# Refining a minibinder against a MarR family regulator

The surface this binder covers runs from a loop near the target's N-terminus across hydrophobic helical side chains edged with charged ones. It belongs to a MarR family winged helix-turn-helix transcriptional regulator from Actinacidiphila glaucinigra.

Target sequence: MTSDNTQTTAVLPLLEEDFGFAIGIVFRAYAKAVEAVVVDLPAGVRGYFILAAAVRREARSQRFLASRLGVDRTMMTYLLDDLEEAGLVERKPDPADRRSRQILSTPAGEKLYAALHAKVLEIDQQVISALPEESQAAFPEMVYAIARQVTVREAAAEQEAESAAKKKPTSAPRRRQPRPNV

Starting binder, 93 residues: SSYFDPEAFFRYYYNILVNFLRPLRRELIRQGKSDRDIRRFDRAFREFQRRFRELIREVRRHAGSRDAMIFKRQFDEFYNMIVDLNRAIDAIL

Backbone model:
């Protein structure tokens, strides 16, 4: 009469073969490991990604970063203030758009990022090493390919939302000073 | 809309687990588990449901957020409540 149900009644194995939940499990484990690496960084994991963007010269504006991180403008200002006060980034006017501020890394920010990034790469390798050896080279490439497609689709959706918003009337025309020719 | 809906995401998996637990309770009774073991199962299931209601309140508090760190914390709680449920059931089996 005794049956061995321990193999068939474990709750976690029920969900580990669901693709969506499995992605969540991997994300949770990865995010926890990165948080531990950056625990002393101002602004934590968000600070790490801001610093990464600044080092790569991809931090075109505060609005761009806020959109990428999914945080509001007030929160982004606090995150940038913390990083700037720590001497890791600086905000400078964009010569092409005076209403926009570029987020640039400092030499201290670049040095700290390099050290943290090396540790994050070790986390990446720990995740990859769980796979059979023959799969380890291909897996990151597959992840990058999916991520690029997601990024393209999200950019297209953001563009459509902006176009829809511009169809609404504005109450005042934008003031512009044309370049004088005289 | 293409926006991610965390409430729908968590409810989908919660319902899968609830639908698994009902037949499991009947099987534990059929296996001759004691009344104490069945009460322990029922307590673990009620605690799982209570934590889920709290999770959904948190999800709704942040409705519309695209902040990945908020979702990370929500998913971590959901995962941990499943782990705790699993341990409680394993202790009965």
């Amino acid at each position: 009469m005794t049956s061995d149900n321990t193999q068939t009644t474990a709750v976690l194995p029920l969900l580990e073969e669901d693709f969506g939940f499995a992605i969540g499990i991997v994300f949770r484990a990865y995010a926890k490991a990165v948080e531990a690496v950056v625990v002393d960084l101002p602004a934590g994991v968000r600070g790490y990604f801001i610093l990464a963007a600044a080092v790569r010269r991809e931090a075109r504006s505060q609005r761009f970063l806020a959109s990428r991180l999914g945080v509001d403008r007030t929160m982004m200002t606090y995150l940038l203030d913390d990083l700037e006060e720590a001497g890791l980034v600086e905000r400078k006017p964009d010569p092409a758009d005076r209403r926009s501020r570029q987020i640039l890394s400092t030499p201290a920010g670049e040095k700290l990022y390099a050290a943290l990034h090396a540790k994050v790469l070790e986390i990446d390798q720990q995740v990859i090493s769980a796979l059979p050896e023959e799969s380890q080279a291909a897996f990151p490439e597959m992840v990058y390919a999916i991520a690029r497609q997601v990024t393209v689709r999200e950019a297209a959706a953001e563009q459509e939302a902006e176009s829809a918003a511009k169809k609404k009337p504005t109450s005042a025309p934008r003031r512009r000073q044309p370049r004088p020719n005289v | 809309s293409s926006y991610f809906d965390p409430e729908a995401f968590f409810r989908y998996y919660y319902n899968i687990l609830v639908n698994f637990l009902r037949p499991l309770r009947r099987e534990l009774i059929r296996q001759g588990k004691s009344d104490r073991d069945i009460r322990r199962f029922d307590r673990a299931f009620r605690e799982f449901q209570r934590r889920f209601r709290e999770l959904i309140r948190e999800v709704r508090r942040h409705a519309g957020s695209r902040d990945a760190m908020i979702f990370k914390r929500q998913f971590d709680e959901f995962y941990n409540m499943i782990v705790d449920l699993n341990r409680a059931i394993d202790a009965i089996l």

All structures and binding effects here are computed, not measured, and may be mistaken.

The binder engages mainly through helices 1 and 3. Each design modifies the incumbent, the best binder so far, and is compared with it.

## Design 1: D67N

Binder D67, in the loop before helix 3, forms a salt bridge with target R46, shares a backbone hydrogen bond with target G70 and touches target V71. With D67N, the binder is predicted to bind far less avidly.

The binder moves, and N67 retains only a hydrogen bond to target R46. The amide is similar in size to the carboxylate, so losing the charge is the likely cause. D67 stays.

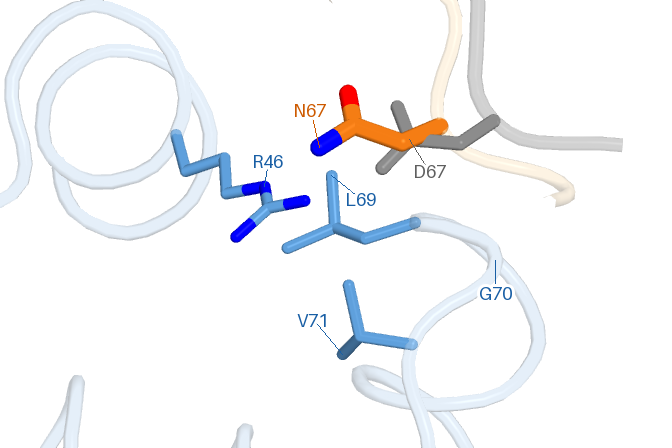
D67N near target R46, G70 and V71, with the old side chain gray, the new one orange and target residues blue. Here and below, any dashes link polar atoms that lie close in one sampled model; the discussion ignores those that don't recur across predictions.

## Design 2: A8R+R73Y+I82V

Binder A8 (helix 1) and R73 (helix 3) make no lasting contact, while I82 (helix 3) rests against target L12 and F21. The variant shows improved predicted binding.

R8 stays free, Y73 hydrogen-bonds to target E35, and V82 meets target L12 and L15. The smaller valine may suit this hydrophobic patch, but no change can be credited alone. All three enter the new incumbent.

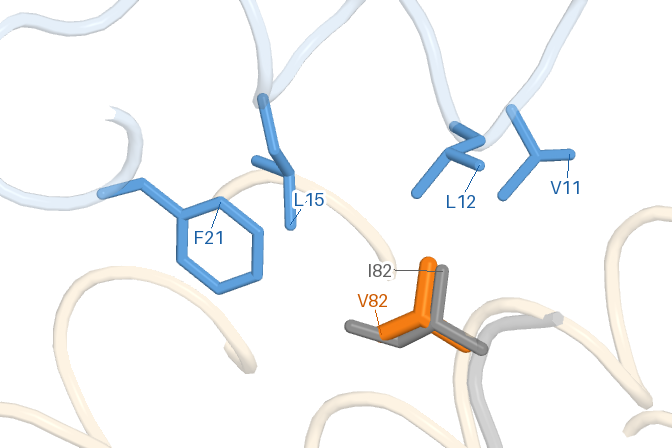
I82V among target V11, L12, L15 and F21.

## Design 3: L17I+Y73G+N80D

Binder L17, in helix 1, lies against target V11 and L15. In helix 3, Y73 and N80 hydrogen-bond to target E35 and R28, respectively. The combination strongly disfavors modelled binding.

I17 keeps its partners and D80 forms a salt bridge with target R28, but G73 loses contact and the binder resettles. Glycine may destabilize helix 3, although its effect is not isolated. The incumbent stands.

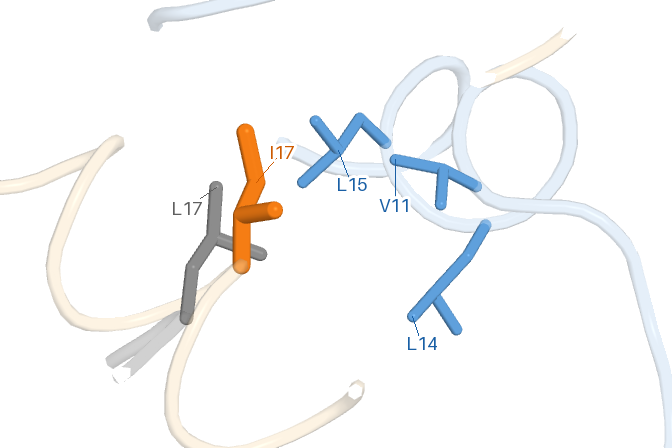
L17I beside target V11, L14 and L15.

## Design 4: K72Y

Binder K72, in helix 3, stretches over target F27, A31 and K32 and pairs with the charge of target E35. With K72Y, the binder is expected to bind more avidly.

Y72 keeps those neighbors, adds target R28 and hydrogen-bonds to target E35. The ring probably covers this helical face more fully, while removing a positive charge near target R28 and K32. This design becomes the incumbent.

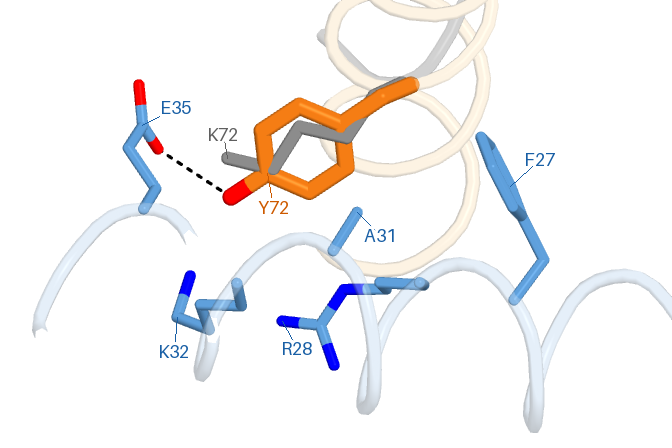
K72Y against target F27, R28, A31, K32 and E35.

## Design 5: N86D

Binder N86, late in helix 3, touches target V11 and hydrogen-bonds to its backbone. The variant shows essentially unchanged predicted binding.

D86 bonds to the backbone of target A10, V11 and L12, whose amides can suit a carboxylate. The binder also slides and trades hydrophobic contacts, perhaps offsetting any gain. N86 stays.

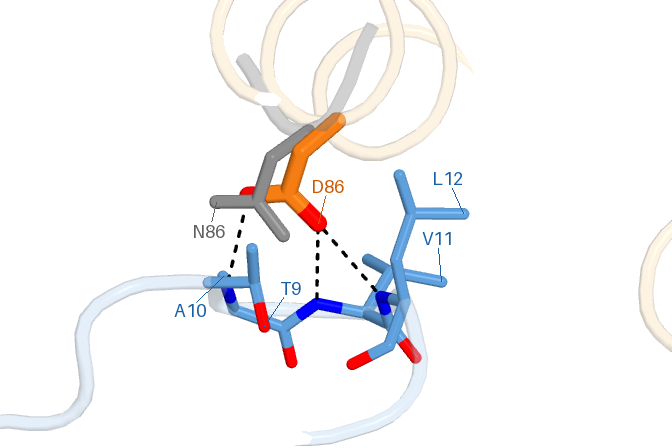
N86D alongside target T9 through L12.

## Design 6: F75Q+D76I+N86Q

In helix 3, binder F75 nestles among target F21, G24, I25 and R28. Binder D76 forms salt bridges with target R28 and K32, and binder N86 bonds to the backbone of target V11. These changes heavily disfavor computed binding.

In the repositioned binder, Q75 only grazes target F27, I76 meets target A31 and Q86 bonds to the backbone of target L12. Losing both aromatic packing and salt bridges plausibly explains the drop. The incumbent holds.

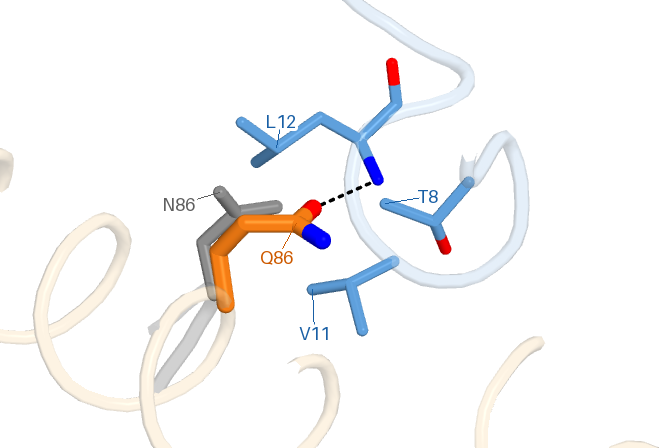
N86Q near target T8, V11 and L12, with the old binder superposed on the new pose.

## Design 7: D90N

Binder D90, near the end of helix 3, only brushes target T8 and T9. With D90N, the binder is predicted to bind much as before.

N90 remains marginal, suggesting that the charge matters little here. The change is dropped.

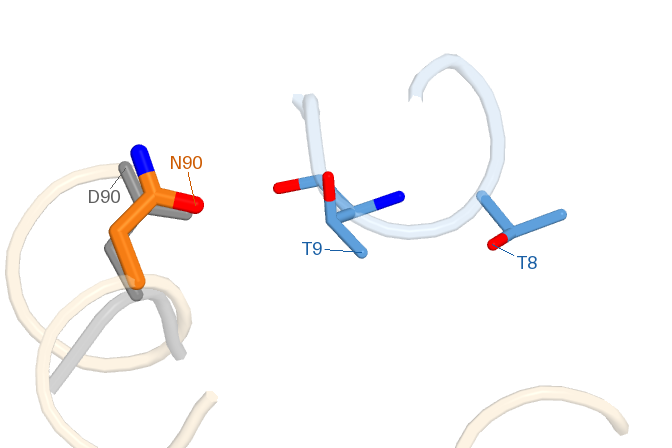
D90N near target T8 and T9.

## Design 8: A63P+I70L+D90N

Binder loop residue A63 has no regular partner. In helix 3, I70 skims target R46, and D90 skims target T8 and T9. The variant shows similar modelled binding.

None of the replacements gains a firm contact. Binder R66 loses its salt bridge to target E158, apparently at little cost. The incumbent remains.

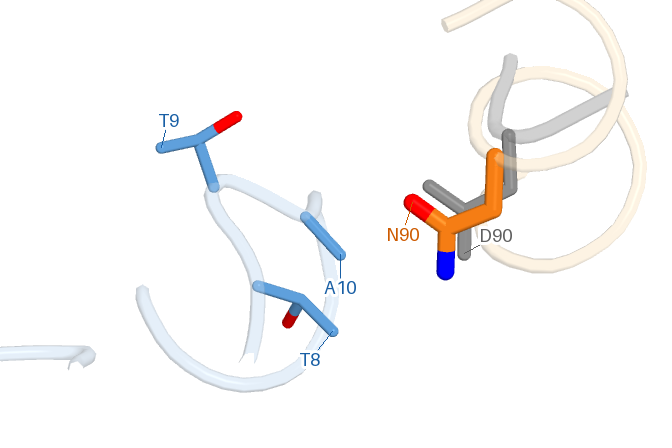
D90N beside target T8, T9 and A10.

## Design 9: H62Y

Binder H62, in helix 2, has no consistent contact with the target. H62Y has a neutral influence on predicted binding.

The tyrosine finds no partner either, so its larger ring probably has nothing to cover. H62 stays.

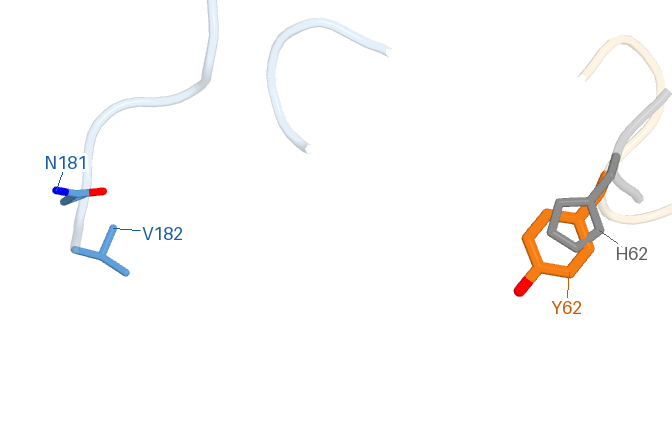
H62Y with target N181 and V182.

## Design 10: R61A

Binder R61, also in helix 2, does not reliably reach the target. With R61A, binding is expected to stay about the same.

A61 is equally uninvolved, suggesting that neither length nor charge is needed here. The incumbent is kept.

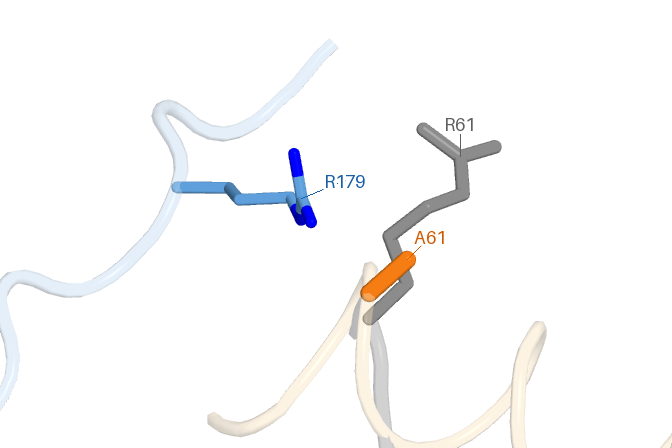
R61A with target R179.

## Design 11: A63R

Binder A63 sits in the loop after helix 2, without a stable target partner. The A63R variant shows much the same computed binding.

Even the long arginine establishes no contact, which likely explains the result. A63 stays.

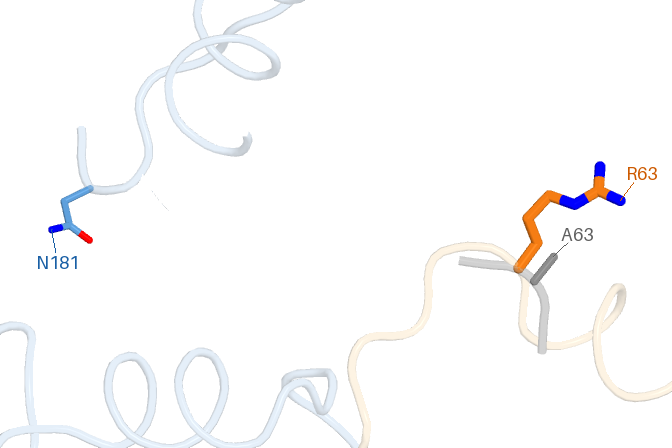
A63R with target N181.

## Design 12: H62S+Y73E+D90E

Binder H62 is unengaged, Y73 leans on and hydrogen-bonds to target E35, and D90 grazes target T8 and T9. Together, the changes are neutral for predicted binding.

S62 and E73 make no lasting contact, E90 meets target A10, and helix 1 swaps partners as the binder moves. The bond to target E35 seems dispensable, though new contacts may compensate. Nothing is carried forward.

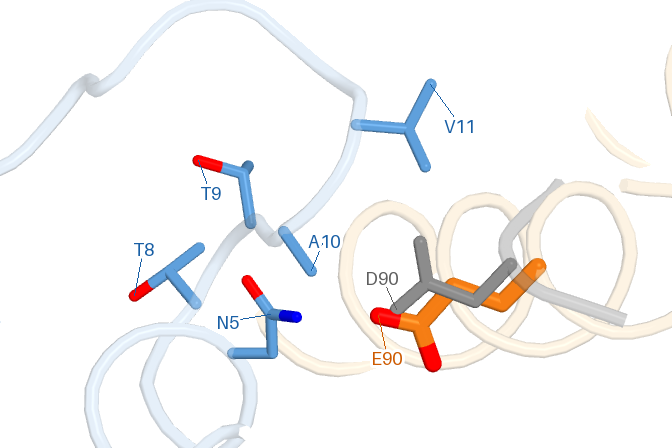
D90E near target T8, T9, A10 and V11.

## Design 13: R61Q+A63S+Y73T

Of binder R61, A63 and Y73, only the tyrosine engages the target, at E35. With these changes, the binder is predicted to bind about as well.

None of the new side chains holds a contact, again suggesting that position 73 need not reach target E35. The incumbent stands.

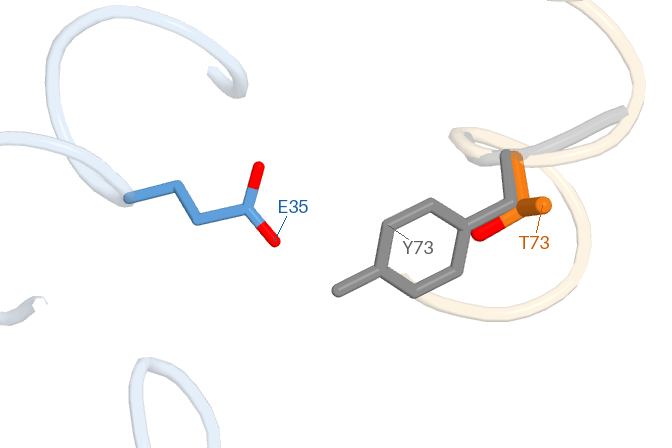
Y73T with target E35.

## Design 14: Y3R

Binder Y3, in the N-terminal loop, lightly touches target V150 and E154. The variant shows no clear change in modelled binding.

Arginine could in principle pair with target E154, but it makes no persistent contact, perhaps because this end is mobile. Y3 stays.

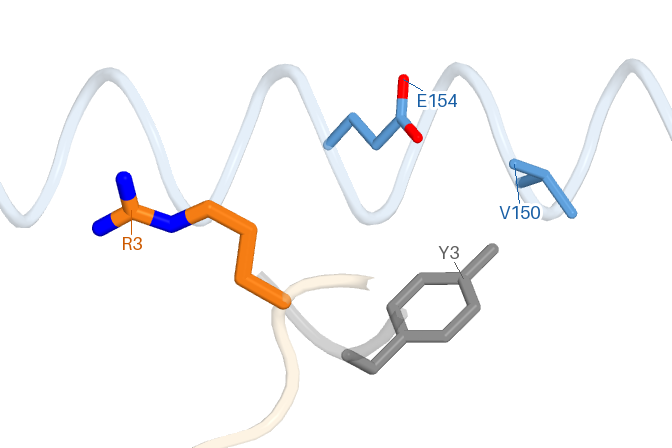
Y3R near target V150 and E154.

## Design 15: H62N

Binder H62 lies outside the stable interface. H62N has a neutral influence on computed binding.

Like tyrosine and serine, asparagine finds no partner here, consistent with a tolerant position. The change is set aside.

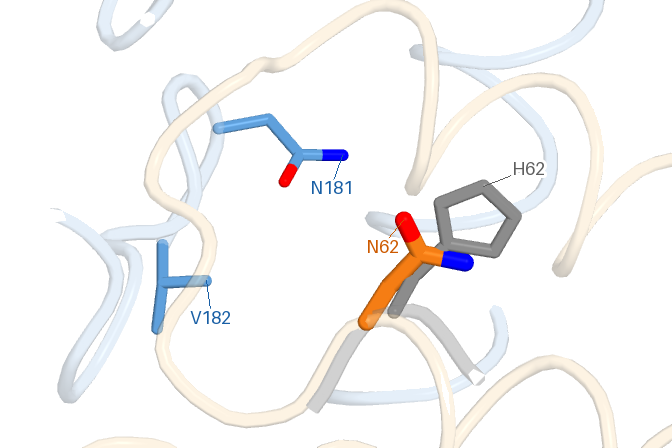
H62N with target N181 and V182.

## Design 16: L17A

Binder L17 makes hydrophobic contact with target V11 and L15. With L17A, the binder is expected to bind much as before.

A17 scarcely reaches target V11, but binder I16 now rests on target L15 and may make up the loss. L17 stays.

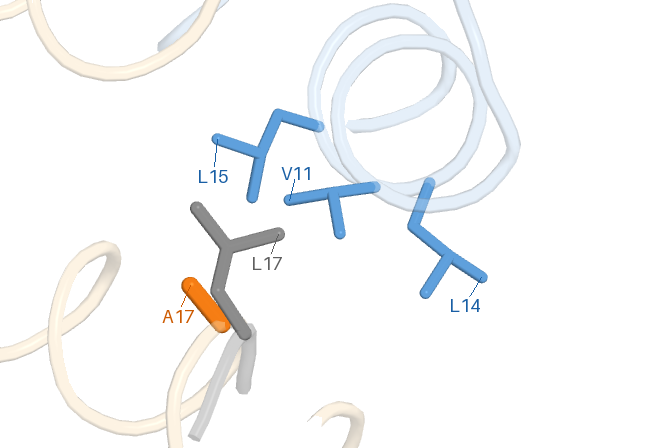
L17A beside target V11, L14 and L15.

## Design 17: F9Q+F71Y+Y72W

Binder F9 (helix 1) covers target G20, and F71 (helix 3) meets target F27. Binder Y72 spans target F27, R28, A31 and K32 and hydrogen-bonds to target E35. The variant shows greatly reduced predicted binding.

Q9 hardly reaches target G20, Y71 disengages, and W72 keeps the packing without the hydrogen bond. Binder D76 also loses its salt bridge to target K32. Adding polarity at both phenylalanine sites may be costly, but the effects cannot be separated. The incumbent holds.

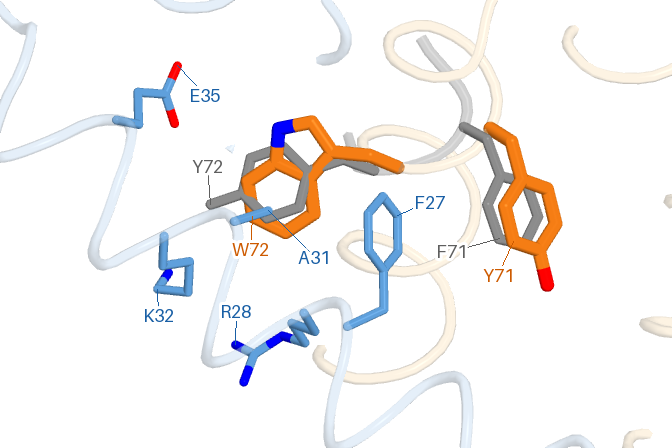
Y72W and F71Y against target F27, R28, A31, K32 and E35.

## Design 18: M81Q+N86D+D90N

In binder helix 3, M81 has no regular partner, N86 bonds to the backbone of target V11, and D90 brushes target T8 and T9. The combination is neutral for modelled binding.

The binder adjusts, with Q81 still free, D86 bonding to the backbone of target V11 and L12, and N90 resting on target T9. Such bonds may merely replace bonds to water. The incumbent is retained.

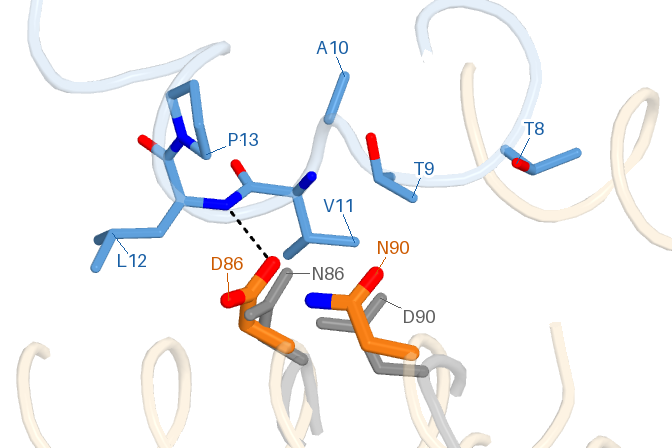
N86D and D90N along target T8 through P13.

## The resulting binder: A8R+K72Y+R73Y+I82V

Design 4 is the best overall, with predicted binding far better than that of the starting binder.

Final sequence: SSYFDPERFFRYYYNILVNFLRPLRRELIRQGKSDRDIRRFDRAFREFQRRFRELIREVRRHAGSRDAMIFYYQFDEFYNMVVDLNRAIDAIL

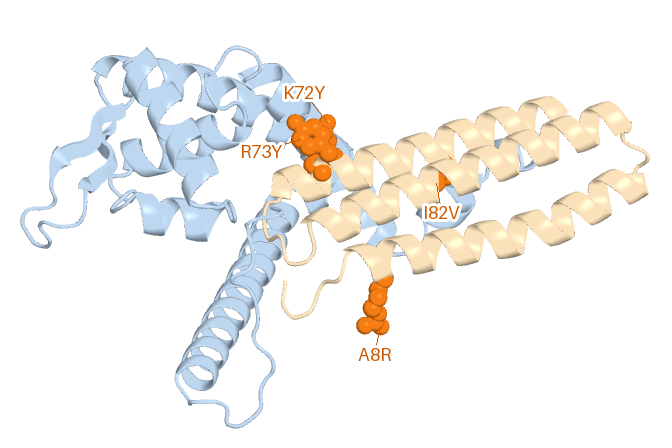
The final complex, with the target pale blue, the binder pale orange and side chains that differ from the start as orange spheres.

## What this target wants

The predictions favor an aromatic face over the target helix from G20 to E35, supplied by binder F9, Y13, F71, Y72, F75, F78 and Y79. Tyrosine at 72, combining broad packing with a hydrogen bond, is the only gain isolated by a single change. Binder Y13, F78 and Y79 are never varied, so their roles rest on modelled contacts alone. Beside this face, a small hydrophobic side chain at binder 82 fits against target L12.

They also favor acids opposite the target's basic residues: binder D67 at target R46 and, less certainly, binder D76 at target R28 and K32.

The clearest change to avoid is neutralizing D67. Combined changes also caution against polar replacements at binder 9, 71 and 75, and glycine at 73. Binder positions 3, 61 to 63, 81 and 90 tolerate the changes tried, and L17A and N86D are likewise neutral, so gaining or losing a contact need not alter predicted binding.